Recognizing a mixed polar and nonpolar surface on archaeal Spt5

A surface that interleaves greasy side chains with charged ones poses a problem of compensation: a partner gains by covering the former but pays for taking water from the latter. The transcription elongation factor Spt5 from Archaeoglobi presented such a surface to a 93-residue minibinder. All structures and outcomes described here were model predictions, and none was tested by experiment.

The target sequence was: MSKFFLLKTTANQEKVVANLMEMAVKKYQLSVYSIMSPKEVKGYVFVEAEGMEDLLKAIRGVPHVKGVVKGEVGFHEIEHFLVPRKAAEQIKEGYRVEIVSGPFKGEMAVVKRVDEAKNEITVELIDAVVPIPITVKADHVRVIDRMEEEV

The starting binder was: MSEAEIIKELLKKDPNFFEDLSKWLKEKGFDFFIIGLKPHPGLPEKMVVYLIGIYKNANEEQKKIFLEKLEEIFKKYVSEEKYEEFKKVLEES

Computed backbone of the complex, before any changes:
């Protein structure tokens, strides 16, 4: 059963590291099945291998490698990093957010609706006396608190 | 037919698909690349995710040439109908 590992590298050296690892894998016929460098994830390389020993042999003497992340990661965790997610997919109704861009920058709000297809959310400002729904890009907010339900 | 079943059928007819695609991606300068060394358990399901990841990480020009490459492969080893089904998954993901 193959395992997934996260390799920490110097930022912007991911391609160099991956290429040098590929050379080692071929030269020593190591059981490394995939090496991945997602565009949005700087300073990391994702490696699928039979085990830690195969990974360690593949990175031996490779420059720009800062270390192996402690513990193995599951494929669904790797999937999360490989497939870029829209910010709206990580936001739910009831979350508190801070608006970080646009005319409402600095305002605190509660999420009322999420439109994942448009990557937009509709929020209501916390400090408003009258509910004023505004629609903003999900990338223009920062999540402050998740809604907690008390039992 | 699920996306993984389509890839499984493809791999039966083109066993080197994973490695060959990996080489092609590198030659075309894709920021996201994969080294395929040998078949292993669960590869078809993982390959669906890998293909989605490649597509989503690609810029507009790269998406075009990636789809053209996949169409060529699917028409040769599977069918145009299955290519169109898979293309929709990539575009909607």
């Amino acid at each position: 059963m193959s395992k997934f590992f996260l390799l920490k590298t110097t930022a912007n050296q991911e391609k160099v590291v991956a290429n040098l690892m590929e050379m080692a894998v071929k030269k020593y016929q190591l059981s490394v099945y995939s090496i991945m460098s997602p565009k949005e994830v700087k300073g990391y390389v994702f490696v699928e291998a039979e085990g830690m020993e195969d990974l360690l042999k593949a990175i031996r003497g490779v420059p720009h490698v800062k270390g192996v992340v402690k513990g193995e990661v599951g494929f669904h965790e790797i999937e999360h990093f490989l497939v870029p997610r829209k910010a709206a997919e990580q936001i739910k109704e009831g979350y508190r957010v801070e608006i970080v861009s646009g005319p409402f920058k600095g305002e605190m709000a509660v999420v009322k609706r999420v439109d994942e297809a448009k990557n937009e959310i509709t929020v209501e400002l916390i400090d408003a006396v009258v509910p004023i729904p505004i629609t903003v890009k999900a990338d223009h907010v920062r999540v402050i608190d998740r809604m907690e339900e008390e039992v | 037919m699920s996306e993984a079943e389509i890839i499984k059928e493809l791999l039966k007819k083109d066993p080197n698909f994973f490695e060959d695609l990996s080489k092609w991606l590198k030659e075309k300068g894709f920021d996201f690349f994969i080294i395929g060394l040998k078949p292993h358990p669960g590869l078809p399901e993982k390959m669906v995710v890998y293909l989605i990841g490649i597509y989503k990480n690609a810029n507009e020009e790269q998406k075009k040439i990636f789809l053209e490459k996949l169409e060529e492969i699917f028409k040769k080893y599977v069918s145009e109908e299955k290519y169109e089904e898979f293309k929709k998954v990539l575009e909607e993901s």

The site centered on a target strand running from Tyr33 to Met36. On one side lay a helix bearing Ala18 and Glu22, and on the other a nonpolar patch of Phe4, Phe75 and Leu82, bordered by Glu48 and Glu79. The binder met it with a short strand, the adjoining loops and its third helix. Each candidate was compared with the baseline, the best design up to that point.

Predicted binding after I35L and Y50F was essentially unchanged. On the binder's strand, Ile35 had rested against the target's Glu22, whereas leucine only grazed that region. In the third helix, phenylalanine gave up the hydrogen bond from Tyr50 to the target's Glu48, but kept its packing against Met36, Phe75 and Leu82 and added Phe4 and Ser34. The hydroxyl thus seemed dispensable, at least in this pairing. Neither edit was kept.

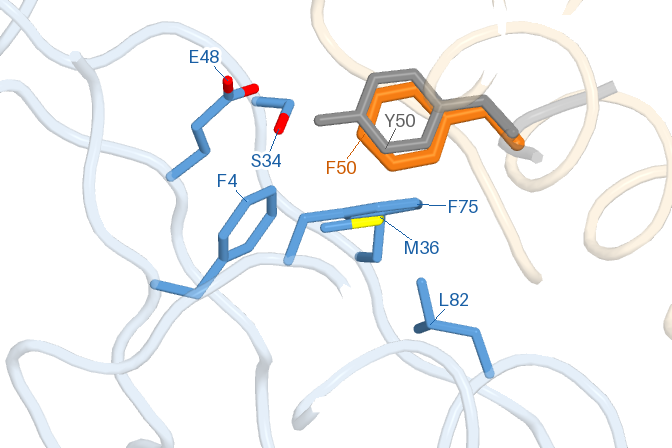
Y50F, with the old side chain in gray, the new in orange and target residues in blue, including Met36, Glu48, Phe75 and Leu82. In every panel, a dashed line is a polar contact in that particular model; the text goes by what most predictions agree on, which may be fewer bonds.

The next candidate combined K38I and K46L, which hurt predicted binding. In the binder's loop, isoleucine preserved the contact of Lys38 with the target's Tyr33 and added Ser31. In the third helix, leucine still lay against the target's Phe4 and Phe75, but forfeited the hydrogen bond to Ser2 and the salt bridge to Glu48 that Lys46 had made. Either edit could have been responsible, and both were dropped.

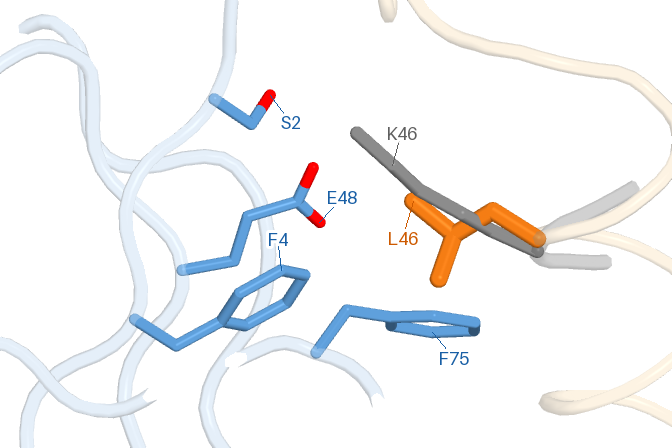
K46L beside the target's Ser2, Phe4, Glu48 and Phe75.

The computed effect of L37F with Y50H, judged against the baseline, was a large reduction in binding. Leu37, in the loop after the binder's strand, had packed against the target's Val25 and Val32. Phenylalanine left both for Tyr33, with which it also formed a backbone hydrogen bond, while His50 retained only the contact with Met36. Two nonpolar anchors had apparently been disturbed at once, and the pair was discarded.

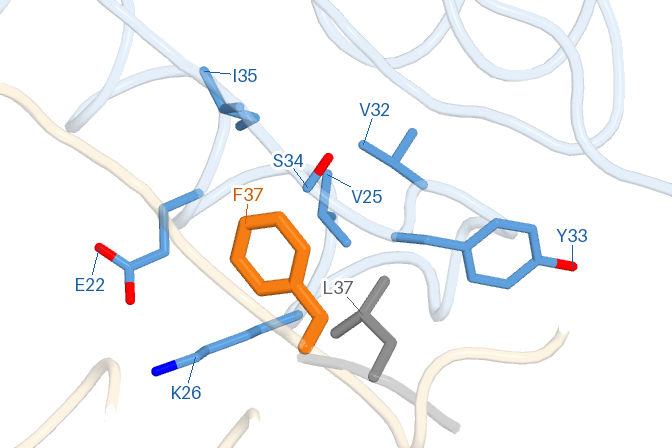
L37F near the target's Val25, Val32 and Tyr33.

At first glance, I35F seemed neutral for predicted binding. The ring lost the isoleucine's contact with the target's Glu22 and merely brushed Tyr33 and Ser34. Extra nonpolar area evidently bought nothing where it found little to cover, and Ile35 remained.

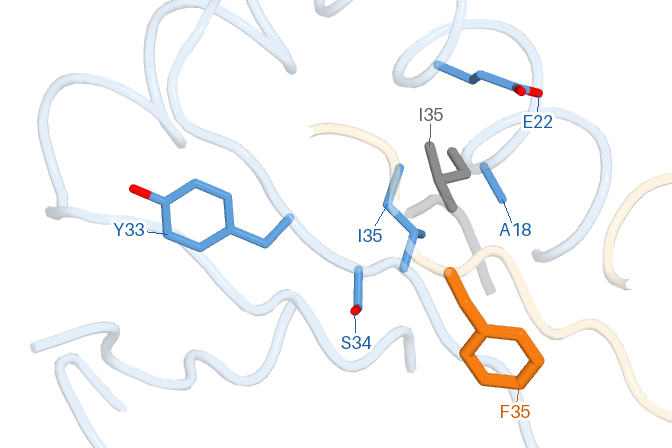
I35F with the target's Glu22, Tyr33 and Ser34.

Taken together, D31I and F33M appeared to disfavor binding in the model. Binder Asp31, a loop residue with little contact, became an isoleucine resting on the target's Ser37. On the binder's strand, methionine extended the contact of Phe33 with the target's Ala18 to Asn19 and Glu22, and new backbone hydrogen bonds joined the chains. However, binder Leu37 lost both valines, and binder Lys26 lost its hydrogen bond to Asn19. These losses may have outweighed the gains; neither edit was retained.

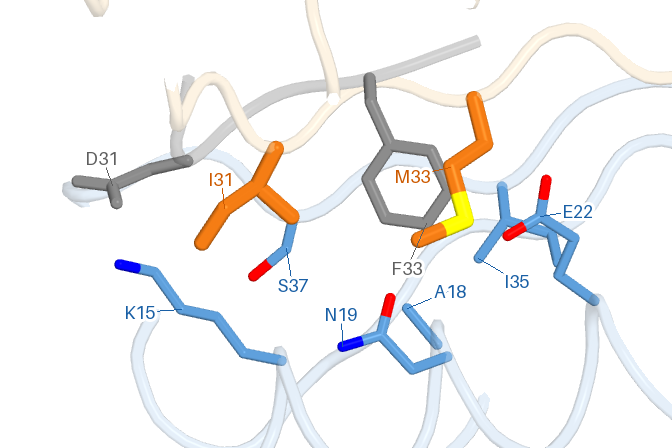
F33M and D31I, with the old binder laid onto the new pose, near the target's Ala18, Asn19, Glu22 and Ser37.

After V49L, modelled binding stayed about level. Val49, in the binder's third helix, had touched the target's Phe75 and Glu79, and leucine reached Leu82 as well. The position had room for a longer side chain but showed no need of one, so valine stayed.

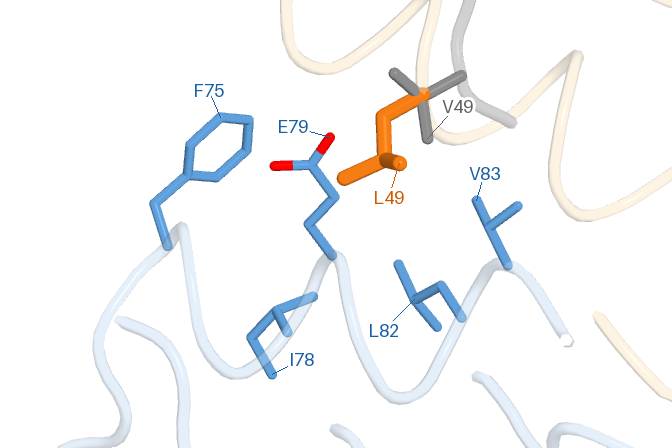
V49L against the target's Phe75, Glu79 and Leu82.

Next came Y50H alone, which weakened predicted binding. Histidine kept the target's Met36 and formed a hydrogen bond to Ser34, but no longer reached Phe75, Leu82 or Glu48. Since phenylalanine had been tolerated without the bond to Glu48, the likelier cost was the nonpolar packing that the smaller, more polar ring surrendered. Tyr50 was retained.

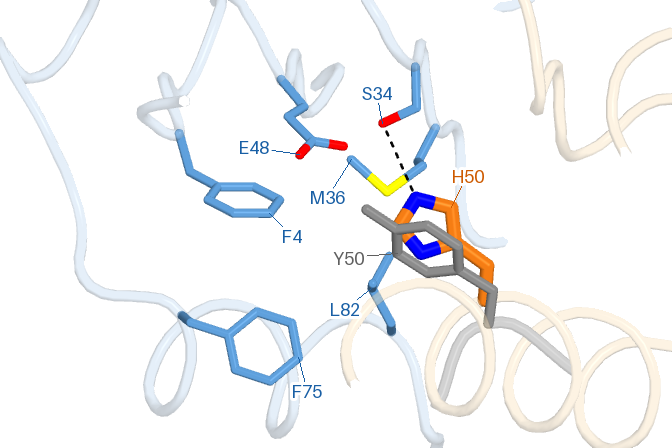
Y50H among the target's Ser34, Met36, Glu48, Phe75 and Leu82.

Relative to the baseline, the expected effect of K46N was neutral. Asparagine kept only the contact with the target's Phe75, abandoning Phe4, Ser2 and the salt bridge to Glu48. The lysine's polar interactions therefore seemed to contribute little on balance, which cast some suspicion on K38I in the earlier pair without isolating it. The edit was not adopted.

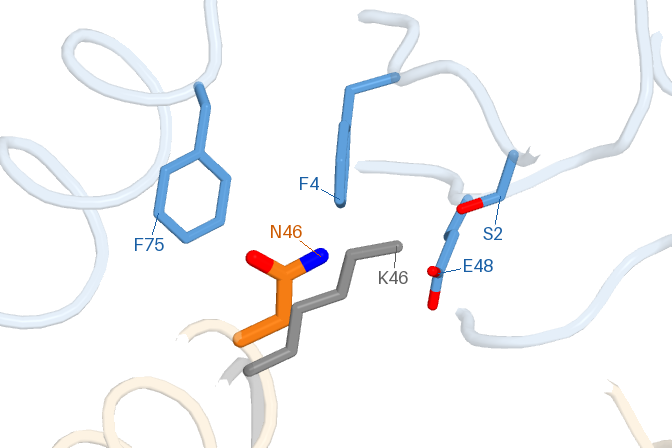
K46N near the target's Ser2, Phe4, Glu48 and Phe75.

On a first reading, F32H with K56L seemed to help predicted binding. In the loop before the binder's strand, Phe32 had packed against the target's Pro38 and Leu82. Histidine preserved both contacts, added Lys39, and hydrogen-bonded to the backbones of Lys39 and Leu82. In the third helix, Leu56 stayed on the target's Pro84 but lost the lysine's backbone hydrogen bond there and its contact with Val83. A ring able both to pack and to bond plausibly suited the exposed target loop, although the credit could not be divided. Both edits entered the baseline.

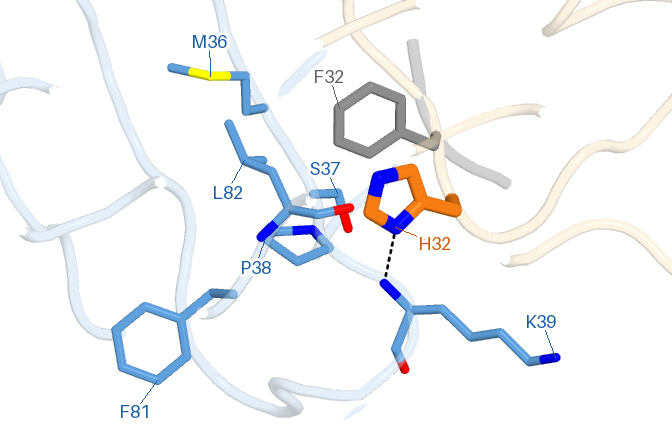
F32H beside the target's Pro38, Lys39 and Leu82.

On its own, V49R appeared to leave computed binding where it was. Arginine maintained the packing against the target's Phe75 and Glu79, reached Val83, and formed a salt bridge with Glu79. The ion pair may have done no more than repay the cost of desolvating and ordering a flexible side chain, and it was not carried forward.

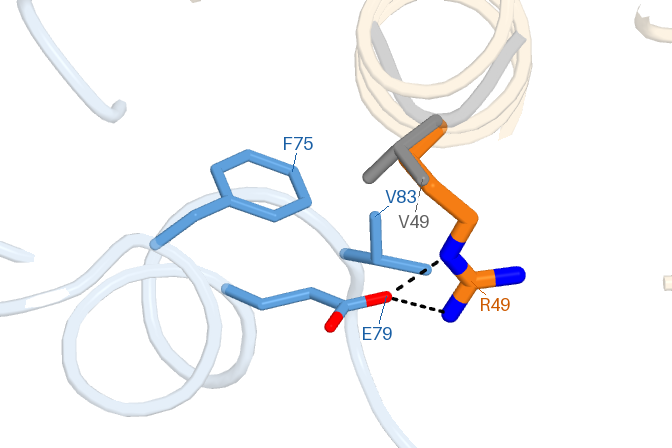
V49R with the target's Phe75, Glu79 and Val83.

Predicted binding after G42P was improved. Neither glycine nor proline made a lasting contact with the target from this binder loop, so direct contacts did not explain the result. Proline restricts the backbone and may have steadied the loop. Elsewhere, binder Asp31 and His32 settled against the target's Lys15, and His32 gained a backbone hydrogen bond with Ser37. Binder Glu19 lost both an unfavorable approach to the target's Glu22 and a salt bridge to its Lys26. Pro42 joined the baseline.

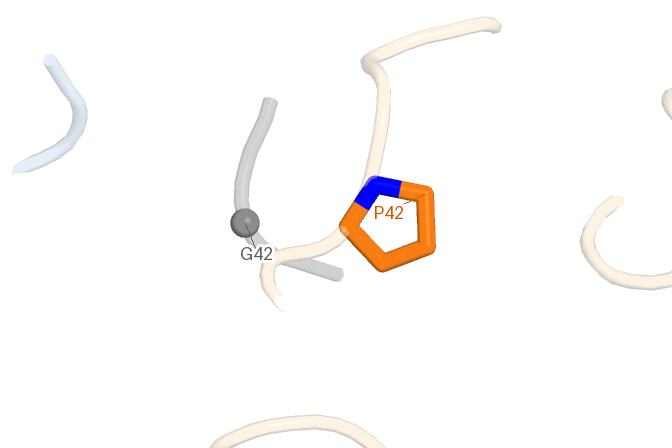
G42P, with no target residue close enough to be drawn.

I35L was then examined singly, and it made no real difference to predicted binding. Binder Ile35 by now only skimmed the target's Tyr33 and Ser34, while leucine packed against Met36. As with the earlier substitutions, the position seemed indifferent among these nonpolar side chains, and the baseline stood.

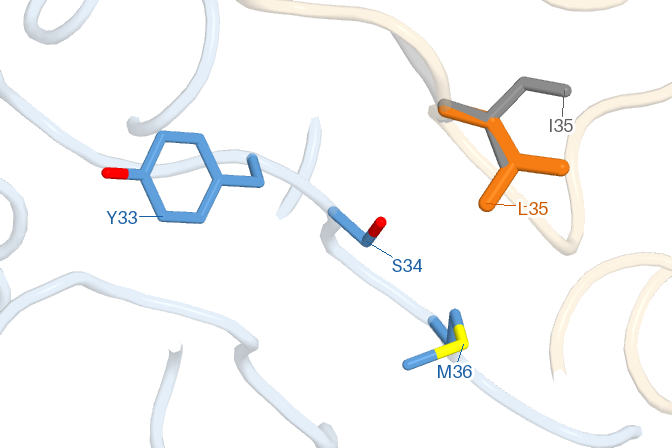
I35L near the target's Tyr33, Ser34 and Met36.

Compared with the baseline, I34T brought a large fall in modelled binding. Binder Ile34, which had started against the target's Ser34 and Met36, now lay on Ala18 and Glu22 and shared a backbone hydrogen bond with the target's Ile35. Threonine preserved that bond and the Glu22 contact but lost Ala18. Because both residues are β-branched and suit a strand, the penalty probably came from shrinking the side chain and placing a hydroxyl in a nonpolar contact. Ile34 stayed.

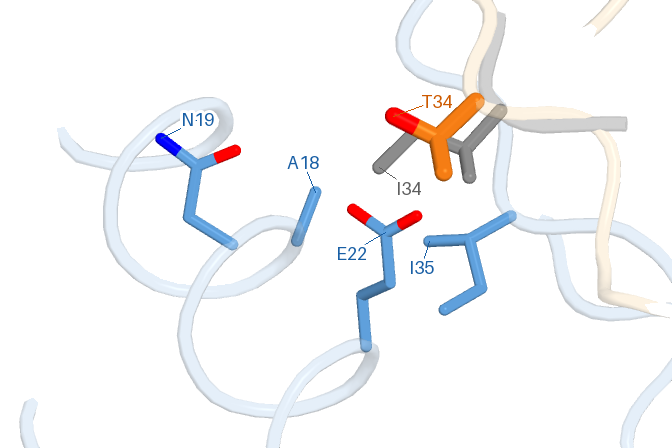
I34T with the target's Ala18, Glu22 and Ile35.

A first look at K46V suggested a gain in predicted binding. In this baseline, Lys46 simply packed against the target's Phe4 and Phe75, and valine did the same. Nearby, binder Tyr50 lost Phe4, while binder Ile34 gained packing on the target's Ile35. A compact, uncharged side chain may have covered the two rings at lower cost. Hydrophobicity alone was an uncertain explanation, since leucine had been part of a poorer candidate on the earlier baseline. Val46 was carried forward.

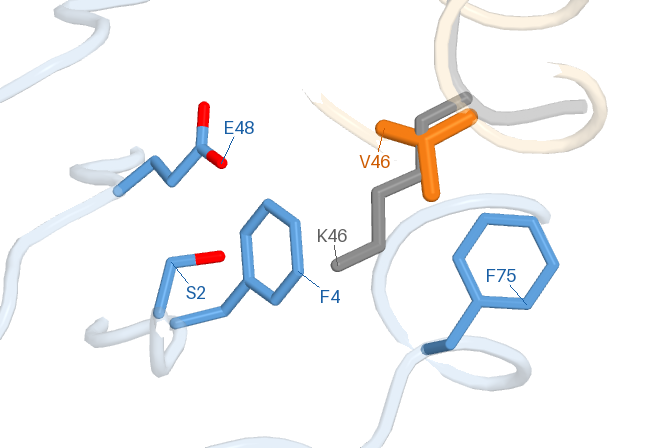
K46V against the target's Phe4 and Phe75.

Considered alone, L37Q appeared to disfavor binding strongly in the model. Binder Leu37 had nestled among the target's Glu22, Val32, Tyr33 and Ile35, with a backbone hydrogen bond to Tyr33. Glutamine lost that bond and made only glancing contact, and the packing of binder Phe33 and Ile34 also loosened. Read alongside the candidate containing L37F, this suggested a niche that preferred leucine's shape as well as its nonpolar character. The edit was rejected.

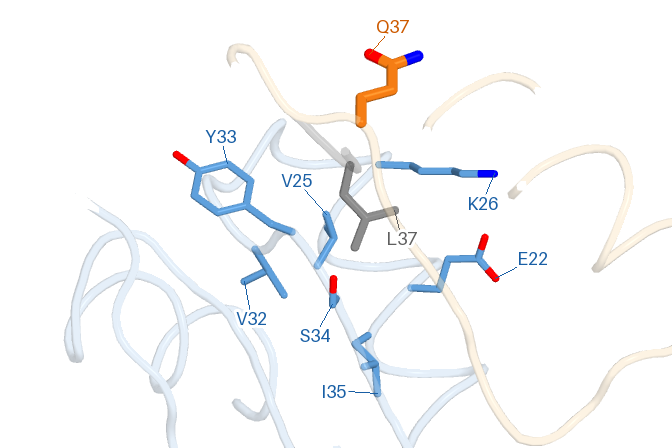
L37Q among the target's Glu22, Val32, Tyr33 and Ile35.

After D31S, predicted binding was little changed. Binder Asp31 had packed against the target's Lys15 and formed a salt bridge with it, and serine substituted a hydrogen bond. A neutral polar partner apparently served about as well as a charged one, and Asp31 was left in place.

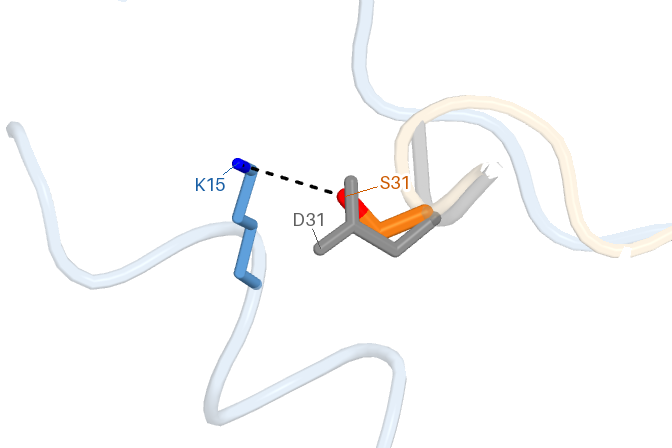
D31S beside the target's Lys15.

The best design overall carried F32H, G42P, K46V and K56L. It was predicted to bind far better than the starting design, with a confidently modelled interface.

Its sequence was: MSEAEIIKELLKKDPNFFEDLSKWLKEKGFDHFIIGLKPHPPLPEVMVVYLIGIYLNANEEQKKIFLEKLEEIFKKYVSEEKYEEFKKVLEES

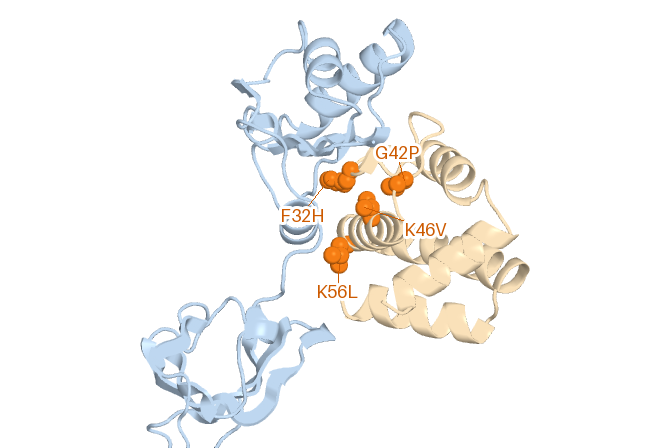
The final complex, with the target in pale blue, the binder in pale orange and the side chains that differ from the start as orange spheres.

The predictions favored a binder that paired its backbone with the target's strand and secured that pairing with well-fitted nonpolar side chains: Ile34 against the target's Ala18 and Ile35, and Leu37 against its Val32, Tyr33 and Ile35. They also favored a large aromatic ring at binder position 50 over the target's Met36, a compact valine at 46 on Phe4 and Phe75, and proline at 42. Histidine at 32, bonding to the backbone of the target's loop, was favored in combination with leucine at 56. Binder positions 35 and 49 tolerated the replacements tried, position 31 accepted aspartate or serine, and individual salt bridges offered little predicted advantage. The changes to avoid were polar substitutions at 34 and 37, histidine at 50 and, less certainly, a bulky ring at 37.